# Reading an antibody interface with the ribonuclease P protein

The target was the protein component of ribonuclease P from Caldanaerobius: MLHTIRLKRSDDFKNVFENGRYLSNEYFVVYYFKNGLNYNRVGFSSSKRIGKKVRRNRAKRLLKEVYRINEENIKKGYDIVLIARDGIFEVDFYKLQETFILTLKRGNLIAD

The starting binder was an antibody Fv: VH: DVQLQESGPGLVKPSQSLSLTCTVTGYSITRVYYWNWIRQFPGNELEWMGYIYDTGRTSYNPSLKSRISITRDTSKNQFFLQLNPVTTEDTATYYCARAGILDSIFDYWGQGTLVTVSA VL: DIKMTQSPSLMSASPGEKVTMTCSASSSSDALYWYQQKPRSSPKPWIYLASKLASGVPARFSGSGSGTSYSLTISSMEAEDAATYYCQQLEDNLTTFGAGTKLEIK

Here is the predicted structure of the unmutated complex.
Amino acid sequence: MLHTIRLKRSDDFKNVFENGRYLSNEYFVVYYFKNGLNYNRVGFSSSKRIGKKVRRNRAKRLLKEVYRINEENIKKGYDIVLIARDGIFEVDFYKLQETFILTLKRGNLIAD
Amino acid sequence: DVQLQESGPGLVKPSQSLSLTCTVTGYSITRVYYWNWIRQFPGNELEWMGYIYDTGRTSYNPSLKSRISITRDTSKNQFFLQLNPVTTEDTATYYCARAGILDSIFDYWGQGTLVTVSA
Amino acid sequence: DIKMTQSPSLMSASPGEKVTMTCSASSSSDALYWYQQKPRSSPKPWIYLASKLASGVPARFSGSGSGTSYSLTISSMEAEDAATYYCQQLEDNLTTFGAGTKLEIK
């Protein structure tokens, strides 16, 4: 069974944005909403402020990578949307991952 | 329910400082959005001046960078424009506006406040 | 370094006519937006990401274009459509507006 599946429908994104909680920093925003399932659904987006489509896709790929690497440590039962911000290219992957873990800890999204 | 309202002096003398306040109701300025100042000149041309966003970081139009400062008071849910020094060319209607993080459209605007710079 | 050119600066249309106005940018971007402004009012979001209608915008409006060339079309002019329309581009964290197209009813 997959630990996480992709959230793709606009209505699902809208629900997380309207009804979820969020945490932010200069690299990304995380929205999260308890979904009542026994698994997570994750969506990835990028700010238009990042620039052209090629750069926006690279930014999304960084967030997909950091999520995938840390997926086992994330609590189940959440719809999660990660939005890349223009600052994401100002740090290396190690710093991005550290910030991701700390941010999710503040949201109580990290399993003990 | 989101409303933005500009306030401040309508008349400023050349070489002095222009100070405006945007009061936001119905939404916290610490939530994930960009909080902007935009002005419209007497000939109806629009100019983006800059923003402050939810983390407190600012970005300014390069044409104004030496003269502009945008700040906030999160306890009052307000953000501010300082433009110093001003000239008669700074006469305009000043708007505050909110832009989204994903698509960056300006979805809510204040009513605007006219500032005249004259001796 | 983005320059936005809107054409025409002023136009008139009779009720029922098709209206098309254009917006050209000196630099390519897919983050292009349109606003409607009526006298003594602030601009309103109208079309975002070149072609998506904002909430409450009548279906007779459409947006199209890509790269450096964009247009706003009204399939059948109505009196309430008389307004000034601004395009806006976002590129490299810089927001730039066109000079506007004033649309009048005949």

The site centred on the basic stretch from Lys48 to Arg56, together with Arg85 and a surface formed by Phe17, Tyr22, Val29 and Ile83. Binder residues carry H: (heavy chain) or L: (light chain), and target residues have no prefix. Numbering runs sequentially along each chain, not by an antibody scheme. All structures and binding effects here, however plausible, were computed rather than measured.

## 1. H:A99Y + L:A31Q

H:Ala99 in CDR-H3 grazed Arg49, and L:Ala31 in CDR-L1 grazed Lys48. Relative to the running best, the starting design, the pair was predicted to disfavor complex formation. Both new side chains packed against and hydrogen-bonded to those neighbours, so the contacts did not explain the loss.

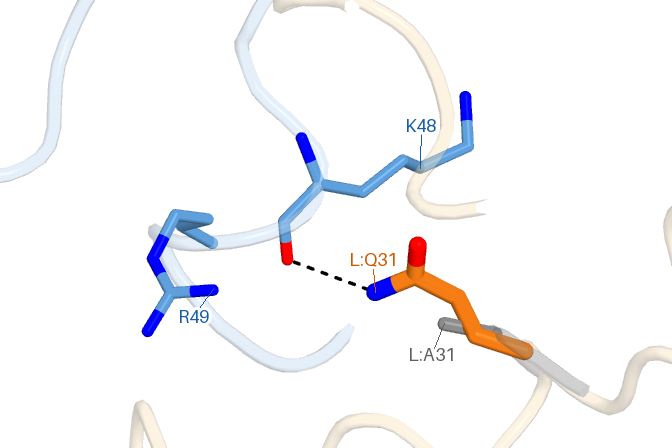
L:A31Q beside Lys48 and Arg49, with the old side chain gray, the new one orange and target residues blue. Here and below, any dashes link polar atoms that lie close in one sampled model; a bond that most other predictions lack is treated as absent in the text.

## 2. H:S104G + L:E91D

H:Ser104 in CDR-H3 brushed Arg49, while L:Glu91 in CDR-L3 formed a salt bridge with Lys52. Carrying both mutations, the binder was expected to bind much like the running best, which stayed in place. The glycine made no steady contact, and the shorter acid kept the bridge.

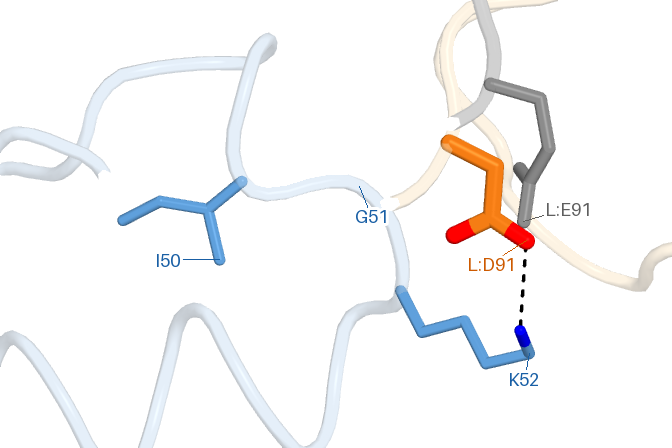
L:E91D with Ile50, Gly51 and Lys52.

## 3. H:Y53D

H:Tyr53 in CDR-H2 rested against Arg85. Predicted affinity after the mutation stood above that of the running best, and it was carried forward. The aspartate formed a salt bridge with Arg85, as H:Asp54 already did. This arginine apparently preferred an opposite charge to an aromatic ring.

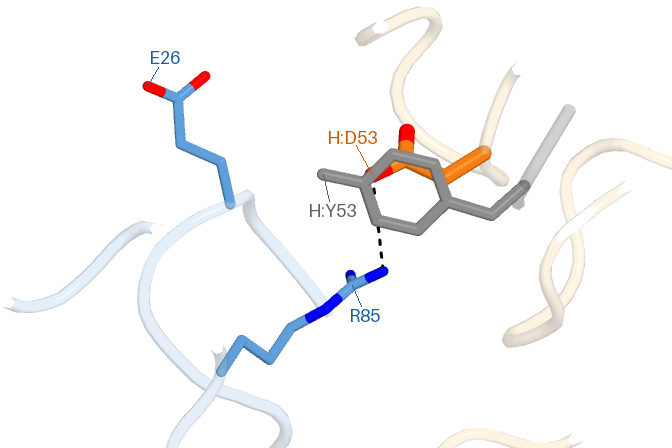
H:Y53D with Glu26 and Arg85.

## 4. H:Y34R + H:A99P

H:Tyr34 in CDR-H1 lay against Arg49 and hydrogen-bonded to Arg85 and Asp86, while H:Ala99 grazed Arg49. In this variant, the modelled hold on the target was far weaker. No reliable binding arrangement emerged. An arginine between target arginines may have been repelled, or proline may have distorted CDR-H3.

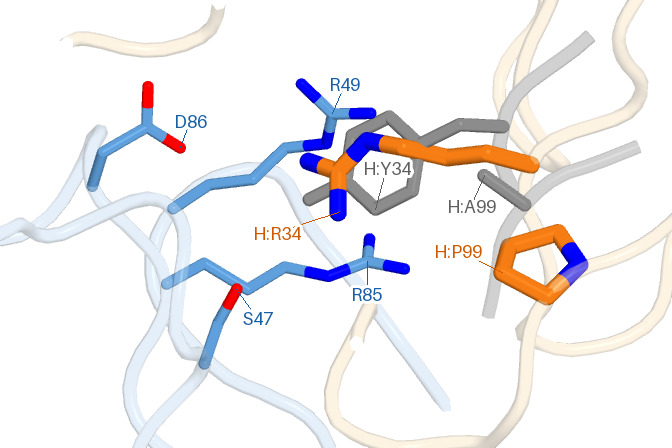
H:Y34R + H:A99P with Ser47, Arg49, Arg85 and Asp86.

## 5. H:Y34H + H:D103Y

H:Tyr34 linked Arg49, Arg85 and Asp86, and H:Asp103 in CDR-H3 only skimmed Lys48. The pair was predicted to strongly disfavor complex formation. The histidine engaged Arg49 but no longer bonded to Arg85 or Asp86. H:Tyr103 leaned on Lys48, while H:Leu102 lost Ile83. Both the missing hydroxyl and the missing negative charge could have mattered.

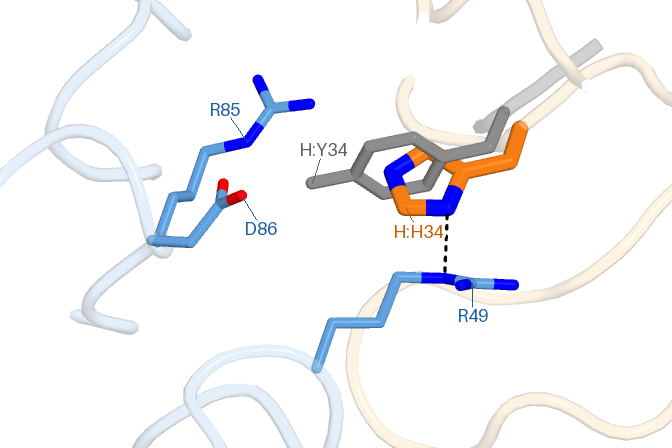
H:Y34H with Arg49, Arg85 and Asp86.

## 6. H:R57Y + H:I105Y

H:Arg57 in CDR-H2 touched Glu26 and formed a salt bridge with Glu90, whereas H:Ile105 in CDR-H3 had no steady target contact. With these mutations, the binder was expected to bind worse than the running best. Neither tyrosine engaged the target, making the lost bridge the likelier cause.

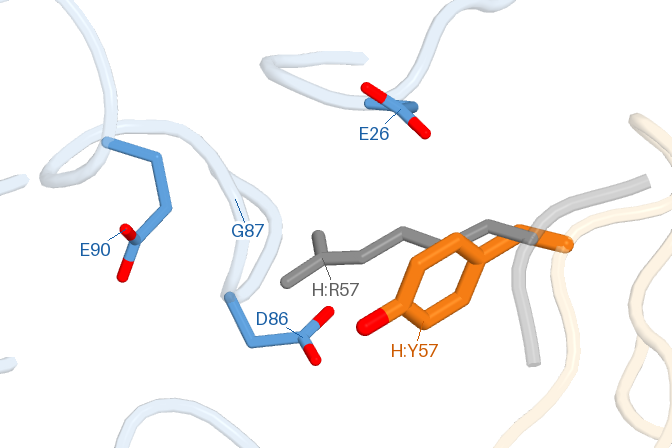
H:R57Y with Glu26, Asp86, Gly87 and Glu90.

## 7. H:G100R + H:L102R

In CDR-H3, H:Gly100 grazed Arg49, and H:Leu102 nestled against Phe17 and Ile83 while pairing its backbone with that of Lys48. Computed affinity fell below that of the running best. H:Arg100 found no partner, H:Arg102 kept only Phe17, and H:Ile101 lost its backbone bond to Ser47. Positive charges probably suited neither the hydrophobic patch nor its basic surroundings.

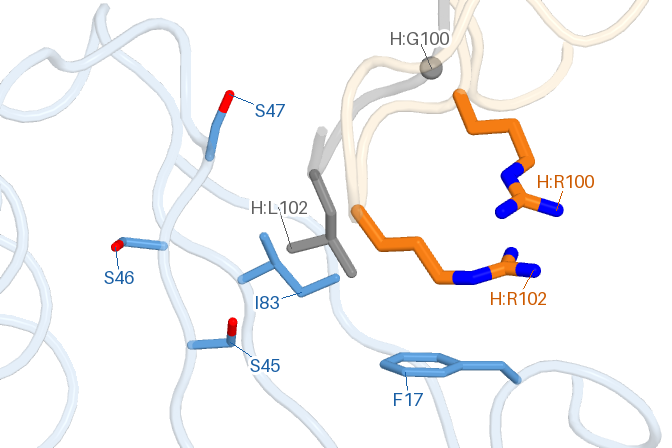
H:L102R + H:G100R with Phe17, Ser45, Ser46, Ser47 and Ile83.

## 8. H:N36W + L:D92Q

H:Asn36 in CDR-H1 lightly touched Arg49, and L:Asp92 in CDR-L3 skimmed Arg49, Ile50 and Gly51. The variant's predicted hold was weaker. These contacts were unchanged and offered no explanation, though added bulk or lost negative charge might have been responsible.

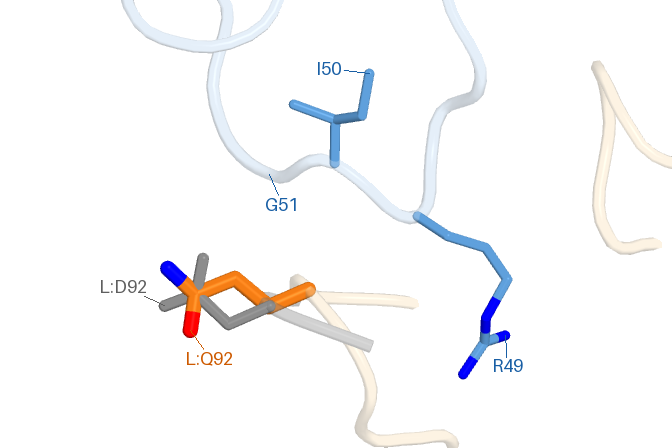
L:D92Q with Arg49, Ile50 and Gly51.

## 9. L:Y33P + L:D92S

L:Tyr33 in CDR-L1 brushed Lys48, and L:Asp92 skimmed Arg49 through Gly51. Relative to the running best, the pair seemed, in the prediction, to disfavor complex formation. Neither replacement held a steady contact, and H:Tyr34 lost its bond to Arg85. Removing the acid may again have hurt, but so might the proline.

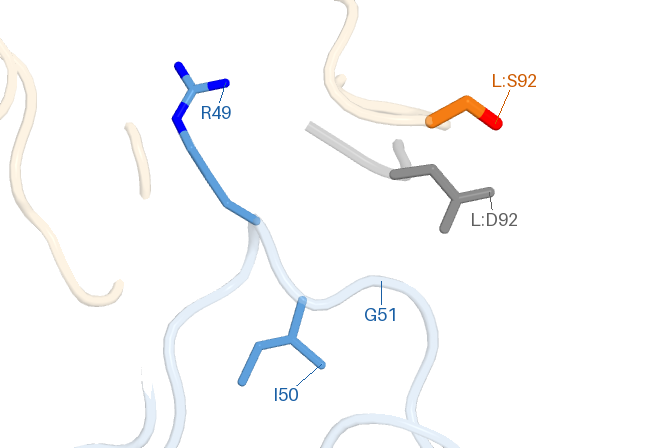
L:D92S with Arg49, Ile50 and Gly51.

## 10. H:Y34W + H:S104R

H:Tyr34 and H:Ser104 both lay against Arg49, with the tyrosine also bonding to Arg85 and Asp86. Carrying these mutations, the binder was expected to bind far worse. Its placement on the target was uncertain. A larger ring and a new positive charge could each have disturbed the surroundings of Arg49.

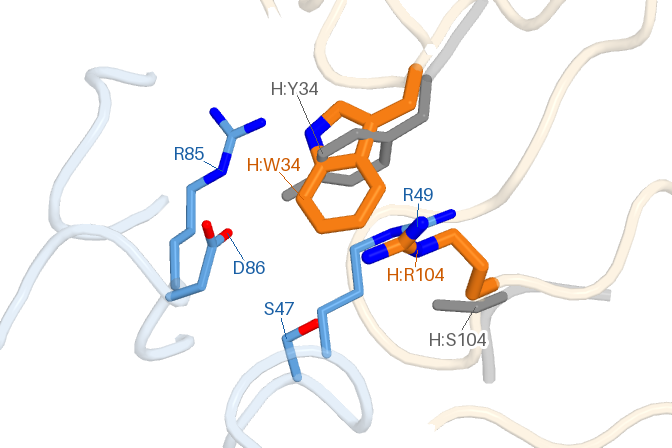
H:Y34W + H:S104R laid onto the earlier design's pose, with Ser47, Arg49, Arg85 and Asp86.

## 11. L:D92E + L:T95D

In CDR-L3, L:Asp92 skimmed Arg49 through Gly51, and L:Thr95 had no steady target contact. Predicted affinity stood above that of the running best, and both mutations were kept. L:Glu92 reached Arg55, L:Asp95 formed a salt bridge with Arg49, and L:Asn93 gained a backbone bond to Arg49, although H:Tyr34 released Arg85. Better charge matching was a plausible reason, but neither mutation was tested alone.

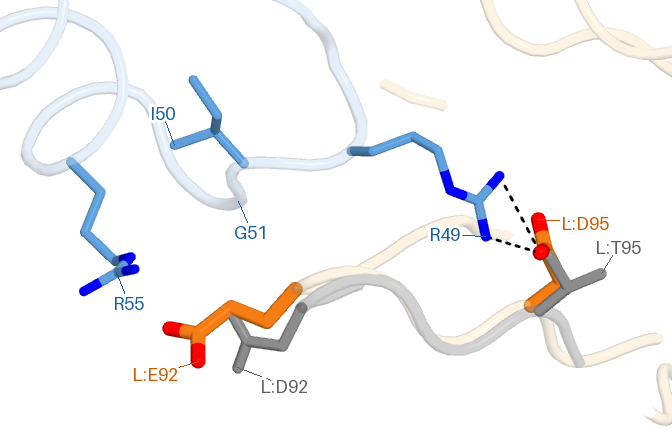
L:D92E + L:T95D with Arg49, Ile50, Gly51 and Arg55.

## 12. H:Y51F + H:L102N

H:Tyr51 in CDR-H2 pressed against Arg49, and H:Leu102 covered Phe17 and Ile83. The variant's modelled hold was weaker. The phenylalanine retained Arg49. The asparagine kept the backbone bond with Lys48 and bonded to Ser45, but left the hydrophobic patch. That new hydrogen bond probably failed to repay the lost packing.

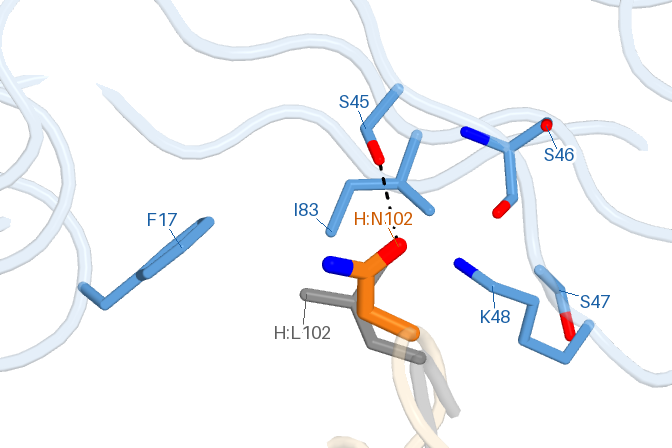
H:L102N with Phe17, Ser45, Ser46, Ser47, Lys48 and Ile83.

## 13. H:V32I + H:Y34W

In CDR-H1, H:Val32 sat against Tyr22 and Val29, and H:Tyr34 against Arg49. The pair was predicted to strongly disfavor complex formation. The isoleucine additionally reached Tyr31 and the tryptophan still met Arg49, but L:Asn93 lost its backbone bonds to that arginine. Every candidate replacing H:Tyr34 had fared far worse, suggesting a close fit there, though each carried another mutation.

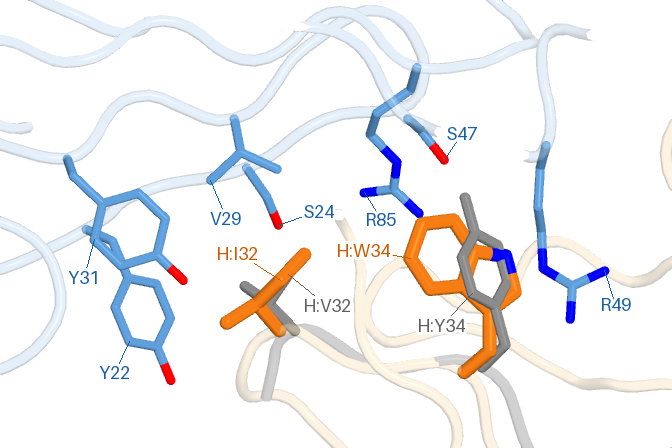
H:V32I + H:Y34W with Tyr22, Ser24, Val29, Tyr31, Ser47, Arg49 and Arg85.

## 14. H:I105Y + L:E91D

H:Ile105 had no steady target contact, and L:Glu91 now touched Lys52 without a salt bridge. Carrying both mutations, the binder was expected to bind better, and it became the running best. L:Asp91 restored the bridge and H:Ser104 gained a hydrogen bond to Arg49, while H:Tyr105 stayed off the target. Each mutation had appeared earlier without a gain, so the benefit probably depended on context.

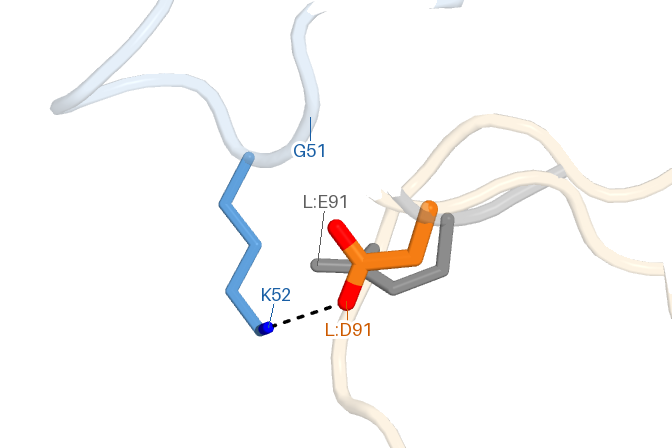
L:E91D with Gly51 and Lys52.

## 15. H:A99S

H:Ala99 by now had no steady target contact. Computed affinity after the mutation was about level with that of the running best, and it was not kept. The serine just reached Arg49, and H:Tyr34 regained its bond to Arg85. A small side chain seemed tolerated here.

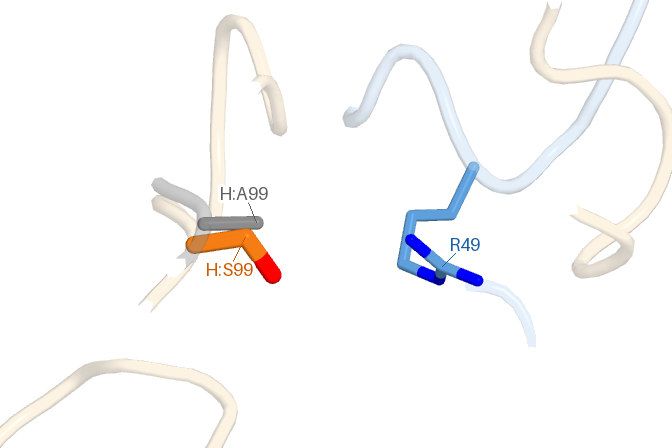
H:A99S with Arg49.

## 16. H:I101R + L:L94G

H:Ile101 in CDR-H3 bonded through its backbone to Ser47, and L:Leu94 in CDR-L3 grazed Arg49. The variant's predicted hold was far weaker. No dependable complex was modelled. Arginine may have been repelled near Arg85, or glycine may have loosened CDR-L3.

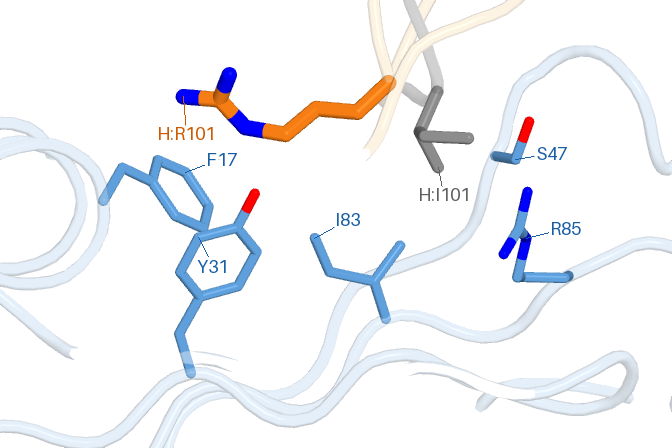
H:I101R with Phe17, Tyr31, Ser47, Ile83 and Arg85.

## 17. L:N93S

L:Asn93 in CDR-L3 hydrogen-bonded to Arg49 through both backbone and side chain, and also to Asp86. The mutation was predicted to disfavor complex formation. Serine kept some bonding to Arg49 but lost Asp86, while H:Ser104 lost its bond to Arg49 and L:Glu92 left Arg55. The longer amide probably held this network together.

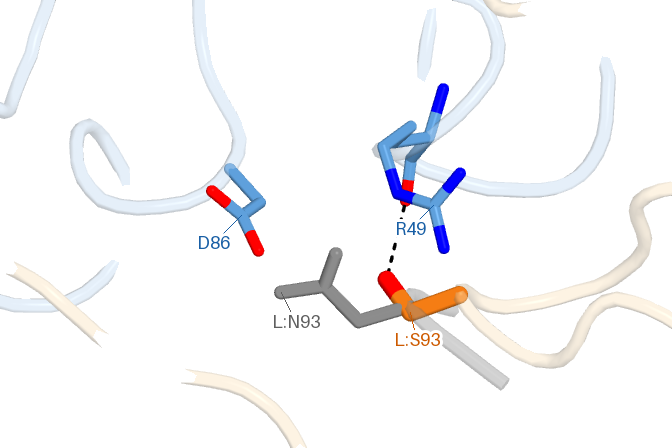
L:N93S with Arg49 and Asp86.

## 18. H:A99S + L:A54V

Neither H:Ala99 nor L:Ala54 in CDR-L2 steadily touched the target. With both mutations, the binder was expected to bind like the running best, so they were set aside. The serine grazed Arg49 and the valine made no steady contact, consistent with a neutral result.

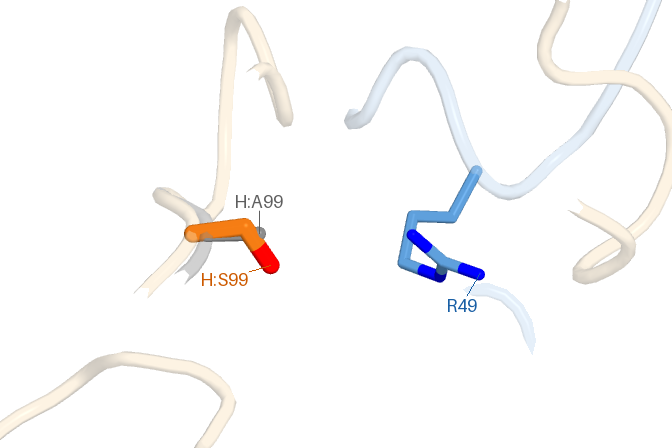
H:A99S with Arg49.

## What the predictions favored

The overall best was candidate 14, which carried H:Y53D + H:I105Y + L:E91D + L:D92E + L:T95D. It had a confidently modelled interface and was predicted to bind far better than the start.

Its sequence was: VH: DVQLQESGPGLVKPSQSLSLTCTVTGYSITRVYYWNWIRQFPGNELEWMGYIDDTGRTSYNPSLKSRISITRDTSKNQFFLQLNPVTTEDTATYYCARAGILDSYFDYWGQGTLVTVSA VL: DIKMTQSPSLMSASPGEKVTMTCSASSSSDALYWYQQKPRSSPKPWIYLASKLASGVPARFSGSGSGTSYSLTISSMEAEDAATYYCQQLDENLDTFGAGTKLEIK

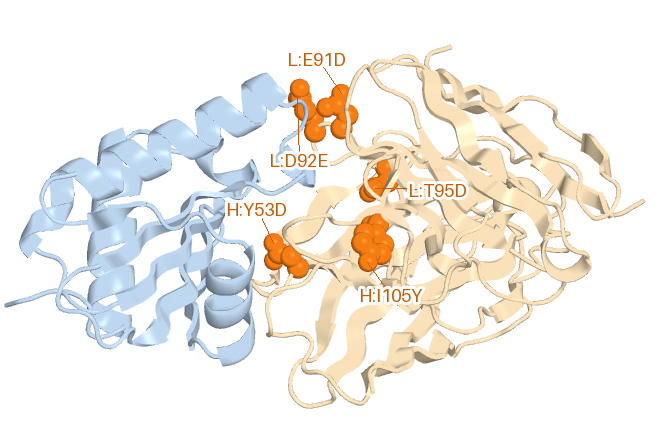
The whole final complex, with the target pale blue, the binder pale orange and side chains that differ from the start as orange spheres.

The predictions favored acids placed against the target's basic residues: H:Asp53 and H:Asp54 at Arg85, L:Asp95 at Arg49, L:Asp91 at Lys52, L:Glu92 at Arg55 and L:Asp30 at Arg56. Positive charge appeared useful where it met an acid, as H:Arg57 did at Glu90.

Arg49 was the hub, and the best design surrounded it with the rings of H:Tyr34 and H:Tyr51, the small polar H:Ser104 and the amide of L:Asn93. Hydrophobic side chains suited H:Leu102, against Phe17 and Ile83, and H:Val32, against Tyr22 and Val29.

Although paired mutations left individual blame uncertain, the predictions argued against replacing H:Tyr34, adding arginines to CDR-H3, putting polar residues at H:102, removing the acid at L:92 or crowding Arg49 with larger side chains. Shortening L:Asn93 to serine was unfavorable on its own.